# Substitutions in a minibinder against a fructose PTS subunit IIA

The target was subunit IIA of a fructose phosphotransferase system (PTS) transporter from Actinomycetota, or possibly one domain of that protein.

Target sequence: MTELVTTELVDLDLAPTDRRAAVRSLAERLRVAGRVTDLERFLADVEDREAQMSTGLPGGIGIPHCRSEAVTVPTLAIGRSAQGVDFGADDGPARLIFLIAAPEGGAADHLTVLAALARRLMRAEFTKTLLNATDPAAVAAYVGAEVAS

Starting binder, 83 residues: RRRYLQLLRIIFHFFDVDYEKYEKRLRRRFKRLLREFGLDDDDDDDVDDEEFDDFLEAVAYILLIENPEEFAEFIREELAAQQ

Folding the sequences together gives this model.
């Protein structure tokens, strides 16, 4: 059983402030964990989606994403940026970044999970919990539990 | 502004479901609803973009927050149709 998000996929002190660099930093965590098999292919696929539609949401949230042949299982990397990273939201840069990845073809089964995450992102208590967190393992467990229910 | 609509559009993009086709369907339905309640003006094709976007925001809220299982089933059906 492959968890959607693990401790290693959470960066509570994401350093890059450039969007491409921030996504690369999170994607490297996915690569190291075996979730992404071809980093440059994956990054190109994410950039293609971002070029079609920016992925910033109100409330300081970014959700860069893609479906890619380079992705082995549905997976999520989470970054928290004190300085913020611009994902194109009307109200400013993202302080919470959710890099969402799924394999190409037949990804419909994780739609419920993605929809659950999306609903949680609109709730202030969910985002406040993540902004105040100090333990990547606790973040991974919290997000995994919230999205599974 | 219109955070649920933005989220809906992103989800459609994520799954390669044609958002513009869906939007055109909803625009036609919105126009029919306005006629049913006597709220339309005399222009056939002139739906106020701000009013329509407010309608879409309400639809997005309902789909994402109130009826997520129906939304998930719709996406599954669209993906099956696209093969």
């Amino acid at each position: 059983m492959t968890e959607l998000v693990t401790t290693e996929l959470v960066d509570l002190d994401l350093a890059p402030t450039d969007r491409r660099a921030a996504v690369r930093s999170l994607a490297e965590r996915l690569r190291v964990a075996g979730r992404v098999t071809d980093l440059e292919r994956f990054l190109a696929d994410v950039e293609d989606r971002e070029a079609q539609m920016s992925t910033g949401l109100p409330g300081g949230i970014g959700i860069p994403h893609c479906r890619s042949e380079a992705v082995t299982v549905p997976t999520l990397a989470i970054g928290r940026s004190a300085q913020g990273v611009d994902f194109g939201a009307d109200d400013g840069p993202a302080r919470l970044i959710f890099l969402i990845a799924a394999p190409e073809g037949g990804a419909a089964d994780h739609l419920t999970v993605l929809a659950a995450l999306a609903r949680r992102l609109m709730r202030a208590e969910f985002t406040k919990t993540l902004l105040n967190a100090t333990d990547p393992a606790a973040v991974a467990a919290y997000v995994g539990a919230e999205v599974a229910s | 502004r219109r955070r649920y609509l933005q989220l809906l559009r992103i989800i459609f993009h994520f799954f390669d479901v044609d958002y513009e086709k869906y939007e055109k369907r909803l625009r036609r339905r919105f126009k029919r609803l306005l006629r049913e309640f006597g709220l339309d003006d005399d222009d056939d094709d002139d739906v106020d973009d701000e009013e329509f976007d407010d309608f879409l925001e309400a639809v997005a809220y309902i789909l994402l927050i109130e009826n997520p299982e129906e939304f998930a089933e719709f996406i599954r059906e669209e993906l099956a149709a696209q093969q």

The target's site comprised helical residues R49 and Q52, the M53–G59 loop, strand residues including I63, H65–R67 and I100, and a largely helical stretch from A107 to R123. All structures and binding effects were computed rather than measured, and may be mistaken.

Each step was compared with the template, the best design up to that point. The first template was the starting binder, which could not be placed reliably on the target.

## 1. Y4F, D16E and A72K

Y4F, D16E and A72K together came out behind in the prediction. They removed a hydroxyl in the binder's first helix, lengthened an acidic loop residue and added a charge to the fourth helix. Neither design had a dependable pose, so contacts could not explain the difference.

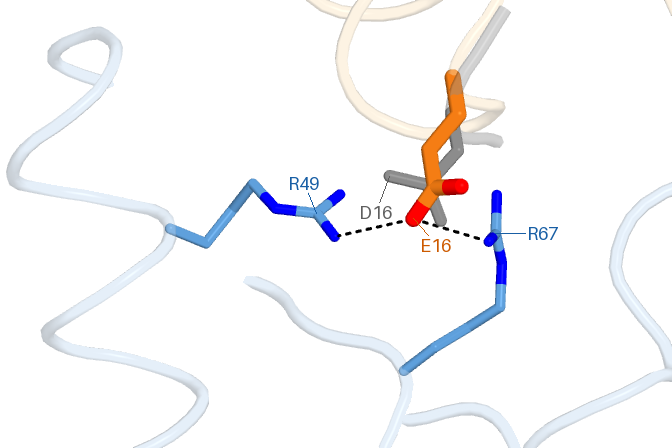
Binder D16E near target R49 and R67, with the old side chain gray, the new one orange and target residues blue. Throughout, dashed lines are the polar contacts of just the one model drawn; only those that persist from model to model count as bonds in the text.

## 2. I10M

I10M was predicted to impair binding. It exchanged a branched side chain in the first helix for a longer, more flexible one, but the binder's placement remained too uncertain to show why this mattered.

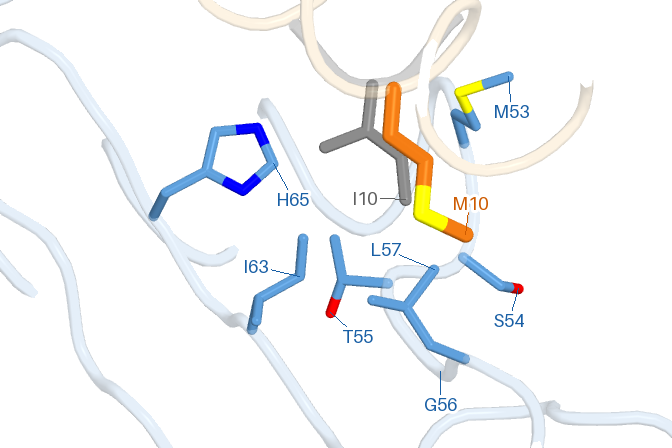
Binder I10M with target M53–L57, I63 and H65.

## 3. R3I, F14M and F15Y

With R3I, F14M and F15Y, the modelled interaction got weaker. The first helix lost a charge and an aromatic ring and gained a hydroxyl. No trustworthy pose emerged, and the effects could not be separated.

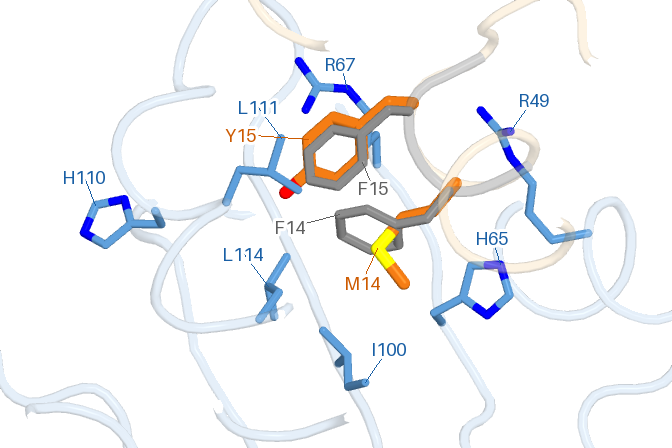
Binder F14M and F15Y with target H65, R67, I100, L111 and L114.

## 4. R3W and H13M

R3W and H13M were predicted to destabilize the complex. Both made the first helix more hydrophobic, yet the binder still found no well-defined position on the target.

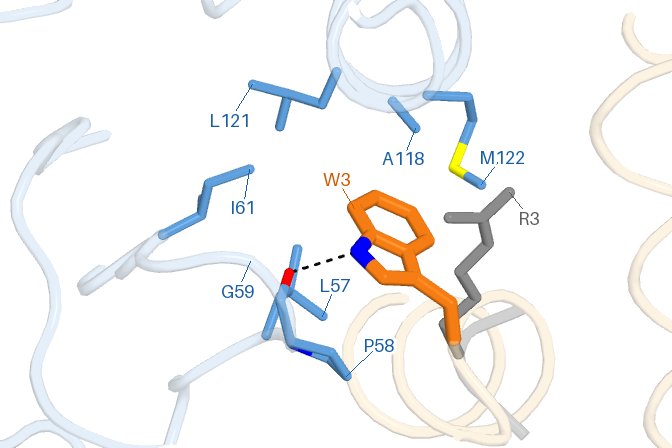
Binder R3W with target L57–G59, L121 and M122.

## 5. D16T

D16T came out behind in the prediction. It removed the negative charge from the loop position just after the first helix, although no reliable contacts were available to confirm a cause.

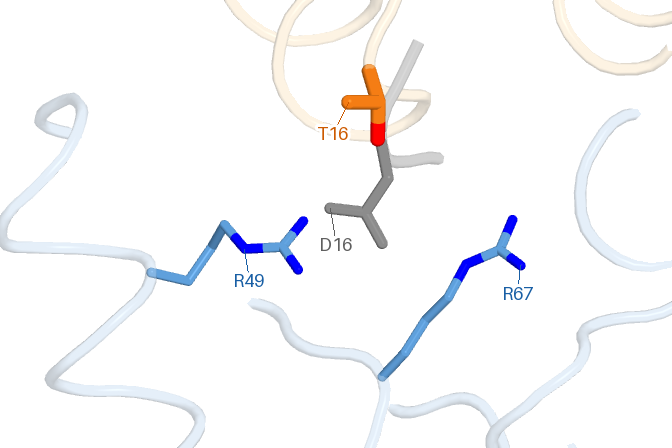
Binder D16T with target R49 and R67.

## 6. Q6R

Q6R left predicted binding essentially unchanged. A longer, positively charged side chain in the first helix did not resolve the pose, and the starting binder remained the template.

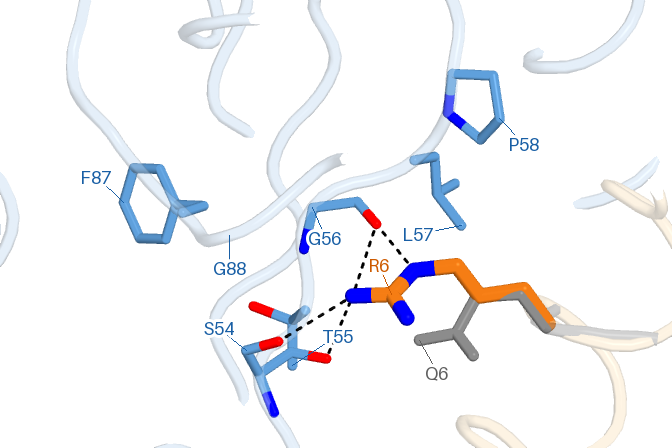
Binder Q6R with target S54–P58.

## 7. H13N, A58K and L79I

With H13N, A58K and L79I, the modelled interface improved, and this variant became the template. A well-defined pose appeared for the first time. Binder N13 hydrogen-bonded to target Q52 and the R49 backbone while resting against M53, a setting suited to a small amide that can both donate and accept hydrogen bonds.

In the binder's fourth helix, I79 lay against target A107, whereas K58 in the third made no lasting contact. N13 was a plausible contributor, but no substitution was tested alone.

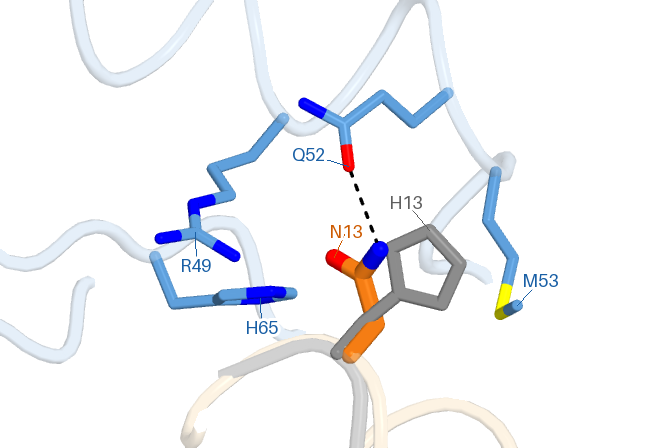
Binder H13N with target R49, Q52, M53 and H65.

## 8. F15L and D16N

F15L and D16N were predicted to destabilize the complex severely. In the template, binder F15 packed against target A107, L111 and L114, and binder D16 formed salt bridges with target R49 and R67. The variant lost its defined pose. Neutral asparagine cannot form those salt bridges, a possible cause, though the smaller leucine could also have contributed.

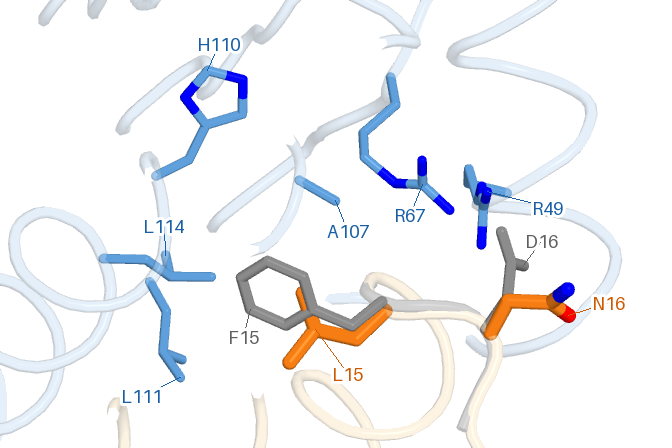
Binder F15L and D16N, laid onto the template's pose, with target R49, R67, A107, L111 and L114.

## 9. R9K and L64K

R9K and L64K came out far behind in the prediction. Binder R9 had rested on target M53, and binder L64, in the third helix, had grazed target R119. No dependable pose remained. Lysine may have covered the methionine less well than arginine, or been repelled by target R119 when placed at position 64.

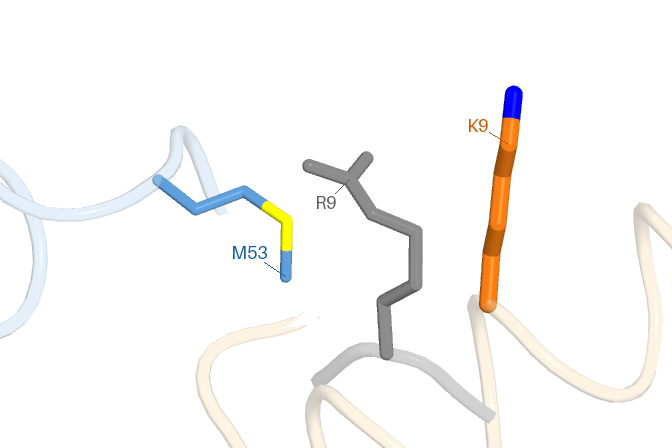
Binder R9K with target M53.

## 10. R9V and F14Y

After R9V and F14Y, the modelled interaction got much weaker and the placement became uncertain. Binder F14 had packed against target H65, C66, R67 and L114, with a backbone hydrogen bond to R67. An added hydroxyl may have fitted poorly in that enclosed space, while valine at position 9 was probably too short to cover target M53.

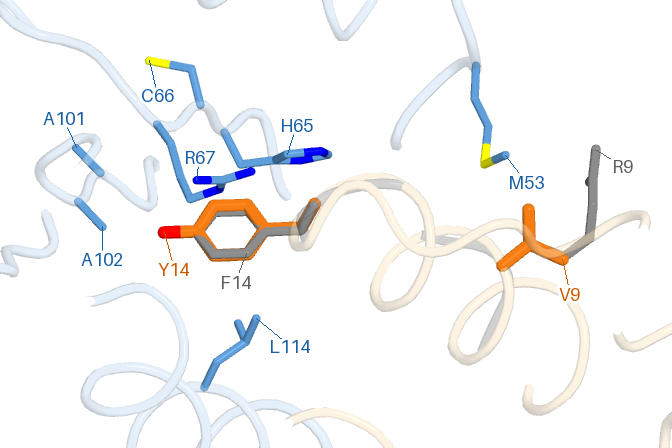
Binder F14Y and R9V, laid onto the template's pose, with target M53, H65–R67 and L114.

## 11. F15L and I65D

F15L and I65D were predicted to improve binding greatly, and both entered the template. Binder L15 kept the phenylalanine's contacts with target A107, L111 and L114 and added a backbone hydrogen bond to R67. Binder D65, like the isoleucine before it, only brushed target R119, though its negative charge may have suited that basic neighborhood.

Elsewhere, binder E66 gained a backbone hydrogen bond with target R119, binder P68 met target A116, and binder E69 hydrogen-bonded to target T112. Binder I79 left target A107. Neither substitution could be credited alone, but leucine's acceptance here pointed to D16N as the likelier problem in step 8.

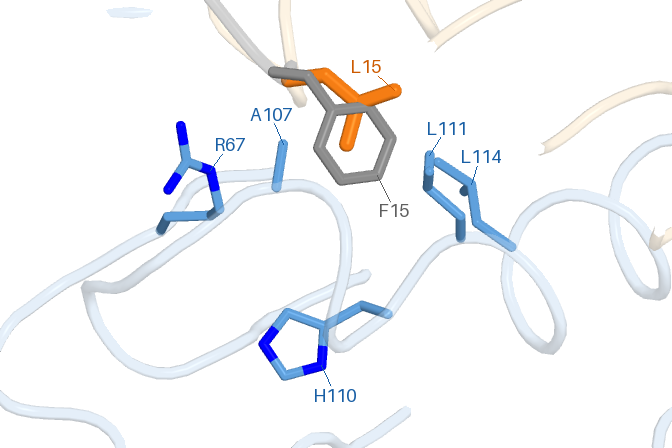
Binder F15L with target R67, A107, L111 and L114.

## 12. Q6R, F14Y and V47G

Q6R, F14Y and V47G caused the modelled interface to deteriorate sharply, leaving no reliable pose. Binder Q6 had hydrogen-bonded to the backbone of target S54 and G56 and packed against L57. Binder F14 now also reached target I100, while the binder's loop residue V47 had no persistent contact. A second large setback involving F14Y cast suspicion on the tyrosine without isolating it.

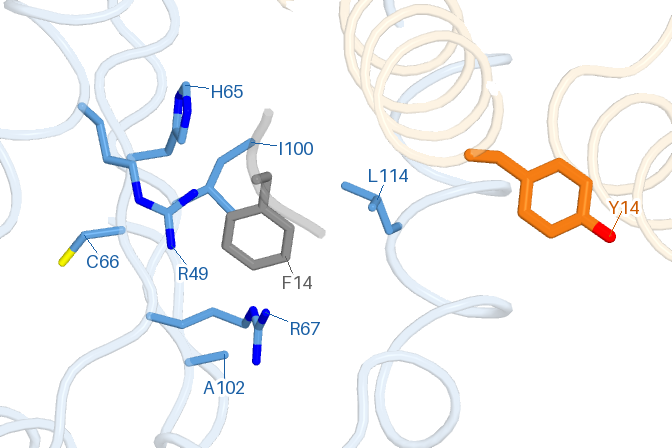
Binder F14Y, laid onto the template's pose, with target H65–R67, I100 and L114.

## 13. R9Q

R9Q alone was predicted to impair binding severely, and the defined pose disappeared. The arginine's only evident contact had been with target M53. Together with the lysine and valine variants, this suggested that its reach or flat guanidinium group mattered, although that contact hardly explained so large an effect.

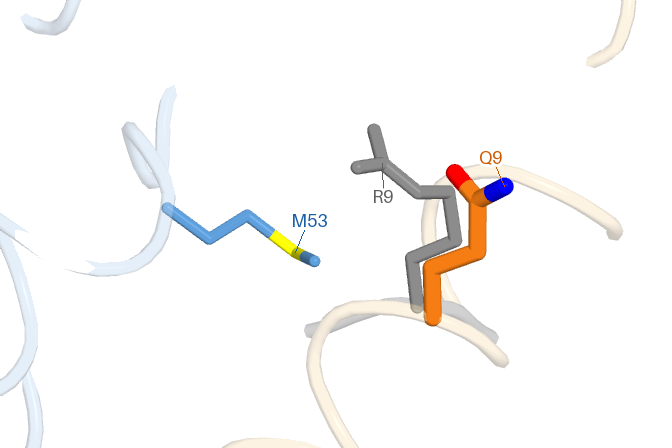
Binder R9Q with target M53.

## 14. N67F

N67F came out far behind in the prediction, with no dependable placement. Binder N67, between the third and fourth helices, had made only glancing contact with target R119. Because asparagine often stabilizes turns and helix starts, the bulky ring may have disturbed the binder's own shape.

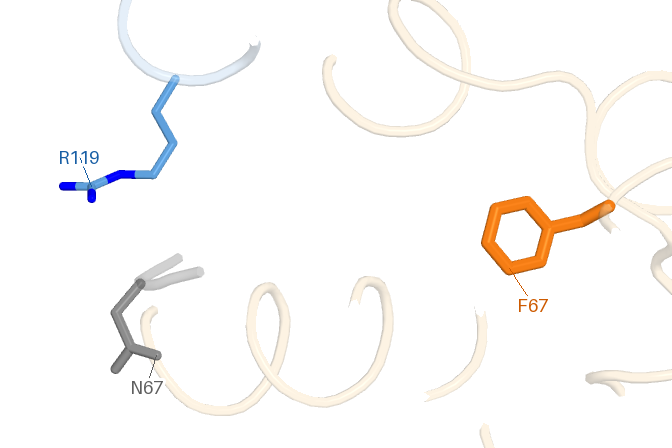
Binder N67F, laid onto the template's pose, with target R119.

## 15. L64I

With L64I, the modelled interaction got stronger, and the substitution was carried forward. Leucine had only skimmed target A118 and R119, whereas isoleucine packed against A118. Branching nearer the backbone probably fitted this small side chain better. The gain came despite lost contacts between binder L15, E66 and E69 and target A107, R119 and T112, respectively.

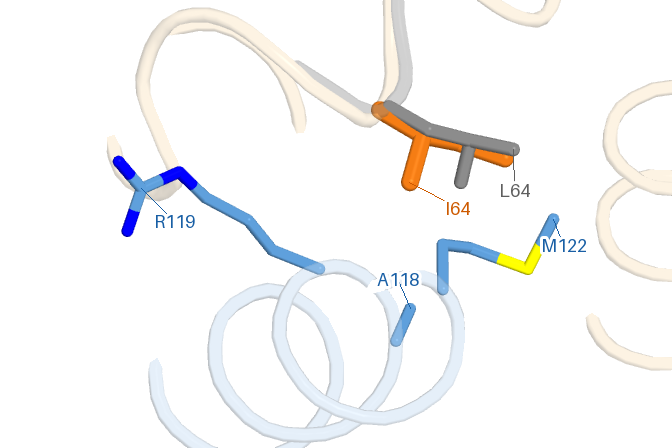
Binder L64I with target A118, R119 and M122.

## 16. R3L

R3L was predicted to destabilize the complex substantially. Leucine retained the arginine's packing against target P58 and M122 but could not replace its hydrogen bond to the P58 backbone. Binder Q6 also lost its bond to the target S54 backbone, and binder F14 its contact with target A102. The arginine's polar tip therefore seemed to help position the first helix.

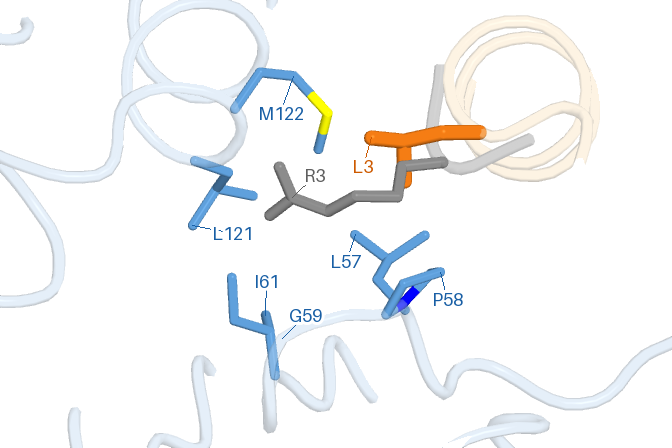
Binder R3L with target L57–G59, L121 and M122.

## 17. I75Y

Under I75Y, the modelled interface deteriorated markedly and the pose became unreliable. Binder I75, in the fourth helix, had packed against target L111. The larger, partly polar tyrosine may have crowded this hydrophobic contact or the binder's own core.

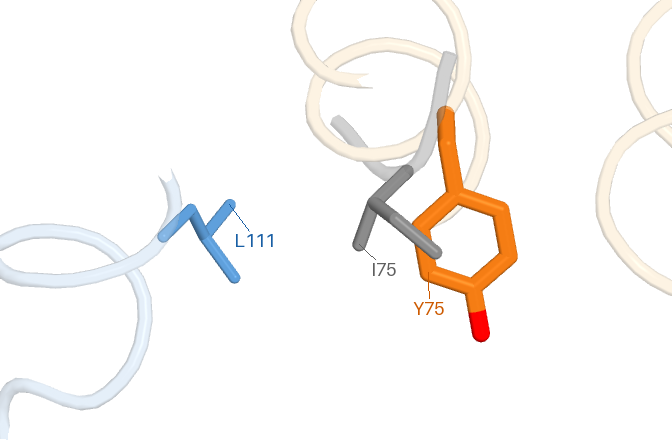
Binder I75Y, laid onto the template's pose, with target L111.

## 18. Q6R and E23Q

Q6R and E23Q came out behind in the prediction. Binder R6 preserved the glutamine's contacts with target S54, G56 and L57 and added a hydrogen bond to S54. Position 23, in the second helix, had no steady contact before or after. However, binder R3 lost its bond to the target P58 backbone, and binder N13 lost contact with target M53 and H65. The local gain may thus have displaced neighboring residues, though E23Q could not be excluded as the cause.

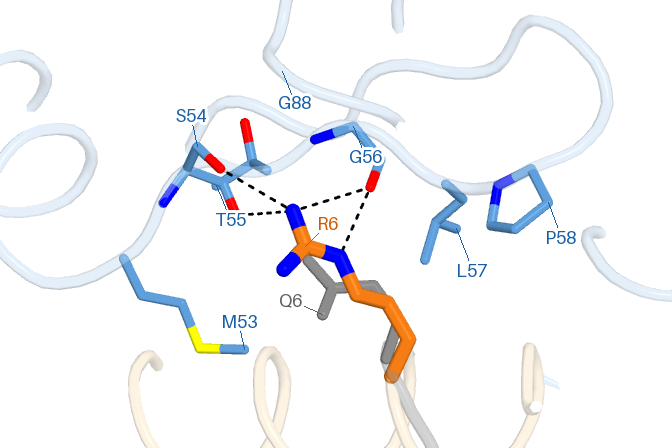
Binder Q6R with target M53–P58.

## The best design and what the target favors

The best design came from step 15. It carried H13N, F15L, A58K, L64I, I65D and L79I, had a well-defined modelled interface, and came out far ahead of the starting binder in the prediction.

Final binder: RRRYLQLLRIIFNFLDVDYEKYEKRLRRRFKRLLREFGLDDDDDDDVDDEEFDDFLEKVAYILIDENPEEFAEFIREEIAAQQ

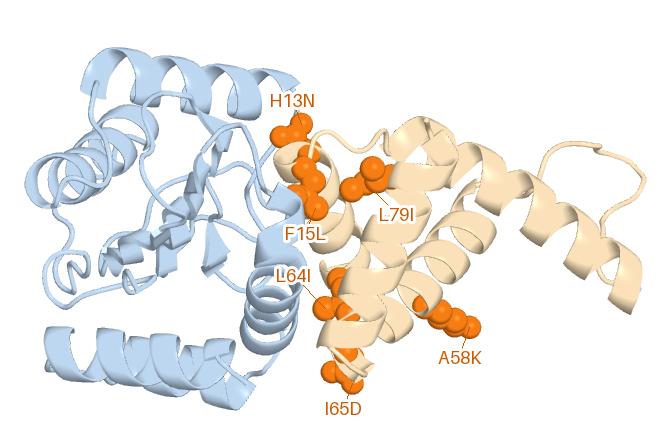
The final complex, with the target pale blue, the binder pale orange and side chains that differ from the start as orange spheres.

The predictions favored a first helix combining polar anchors with hydrophobic packing. Binder R3 and Q6 supplied hydrogen bonds to the backbone of the target's S54–P58 segment, R9 covered target M53, and the small amide of N13 engaged target R49, Q52 and H65. Binder F14 filled the space beside target H65–R67, I100, A102 and L114, supported by nonpolar residues at binder positions 7, 10 and 15.

Acidic residues suited the target's arginines: binder D16 paired with target R49 and R67, and binder D65 with target R123. The target's helical face favored compact hydrophobic partners, with binder I64 on target A118 and binder I75 on target L111.

The clearest changes to avoid, each tested alone, were R3L, R9Q, N67F and I75Y. I10M and D16T also fared worse, though before a reliable pose existed. The predictions further disfavored tyrosine at position 14 and lysine at position 64, but only in combination with other substitutions.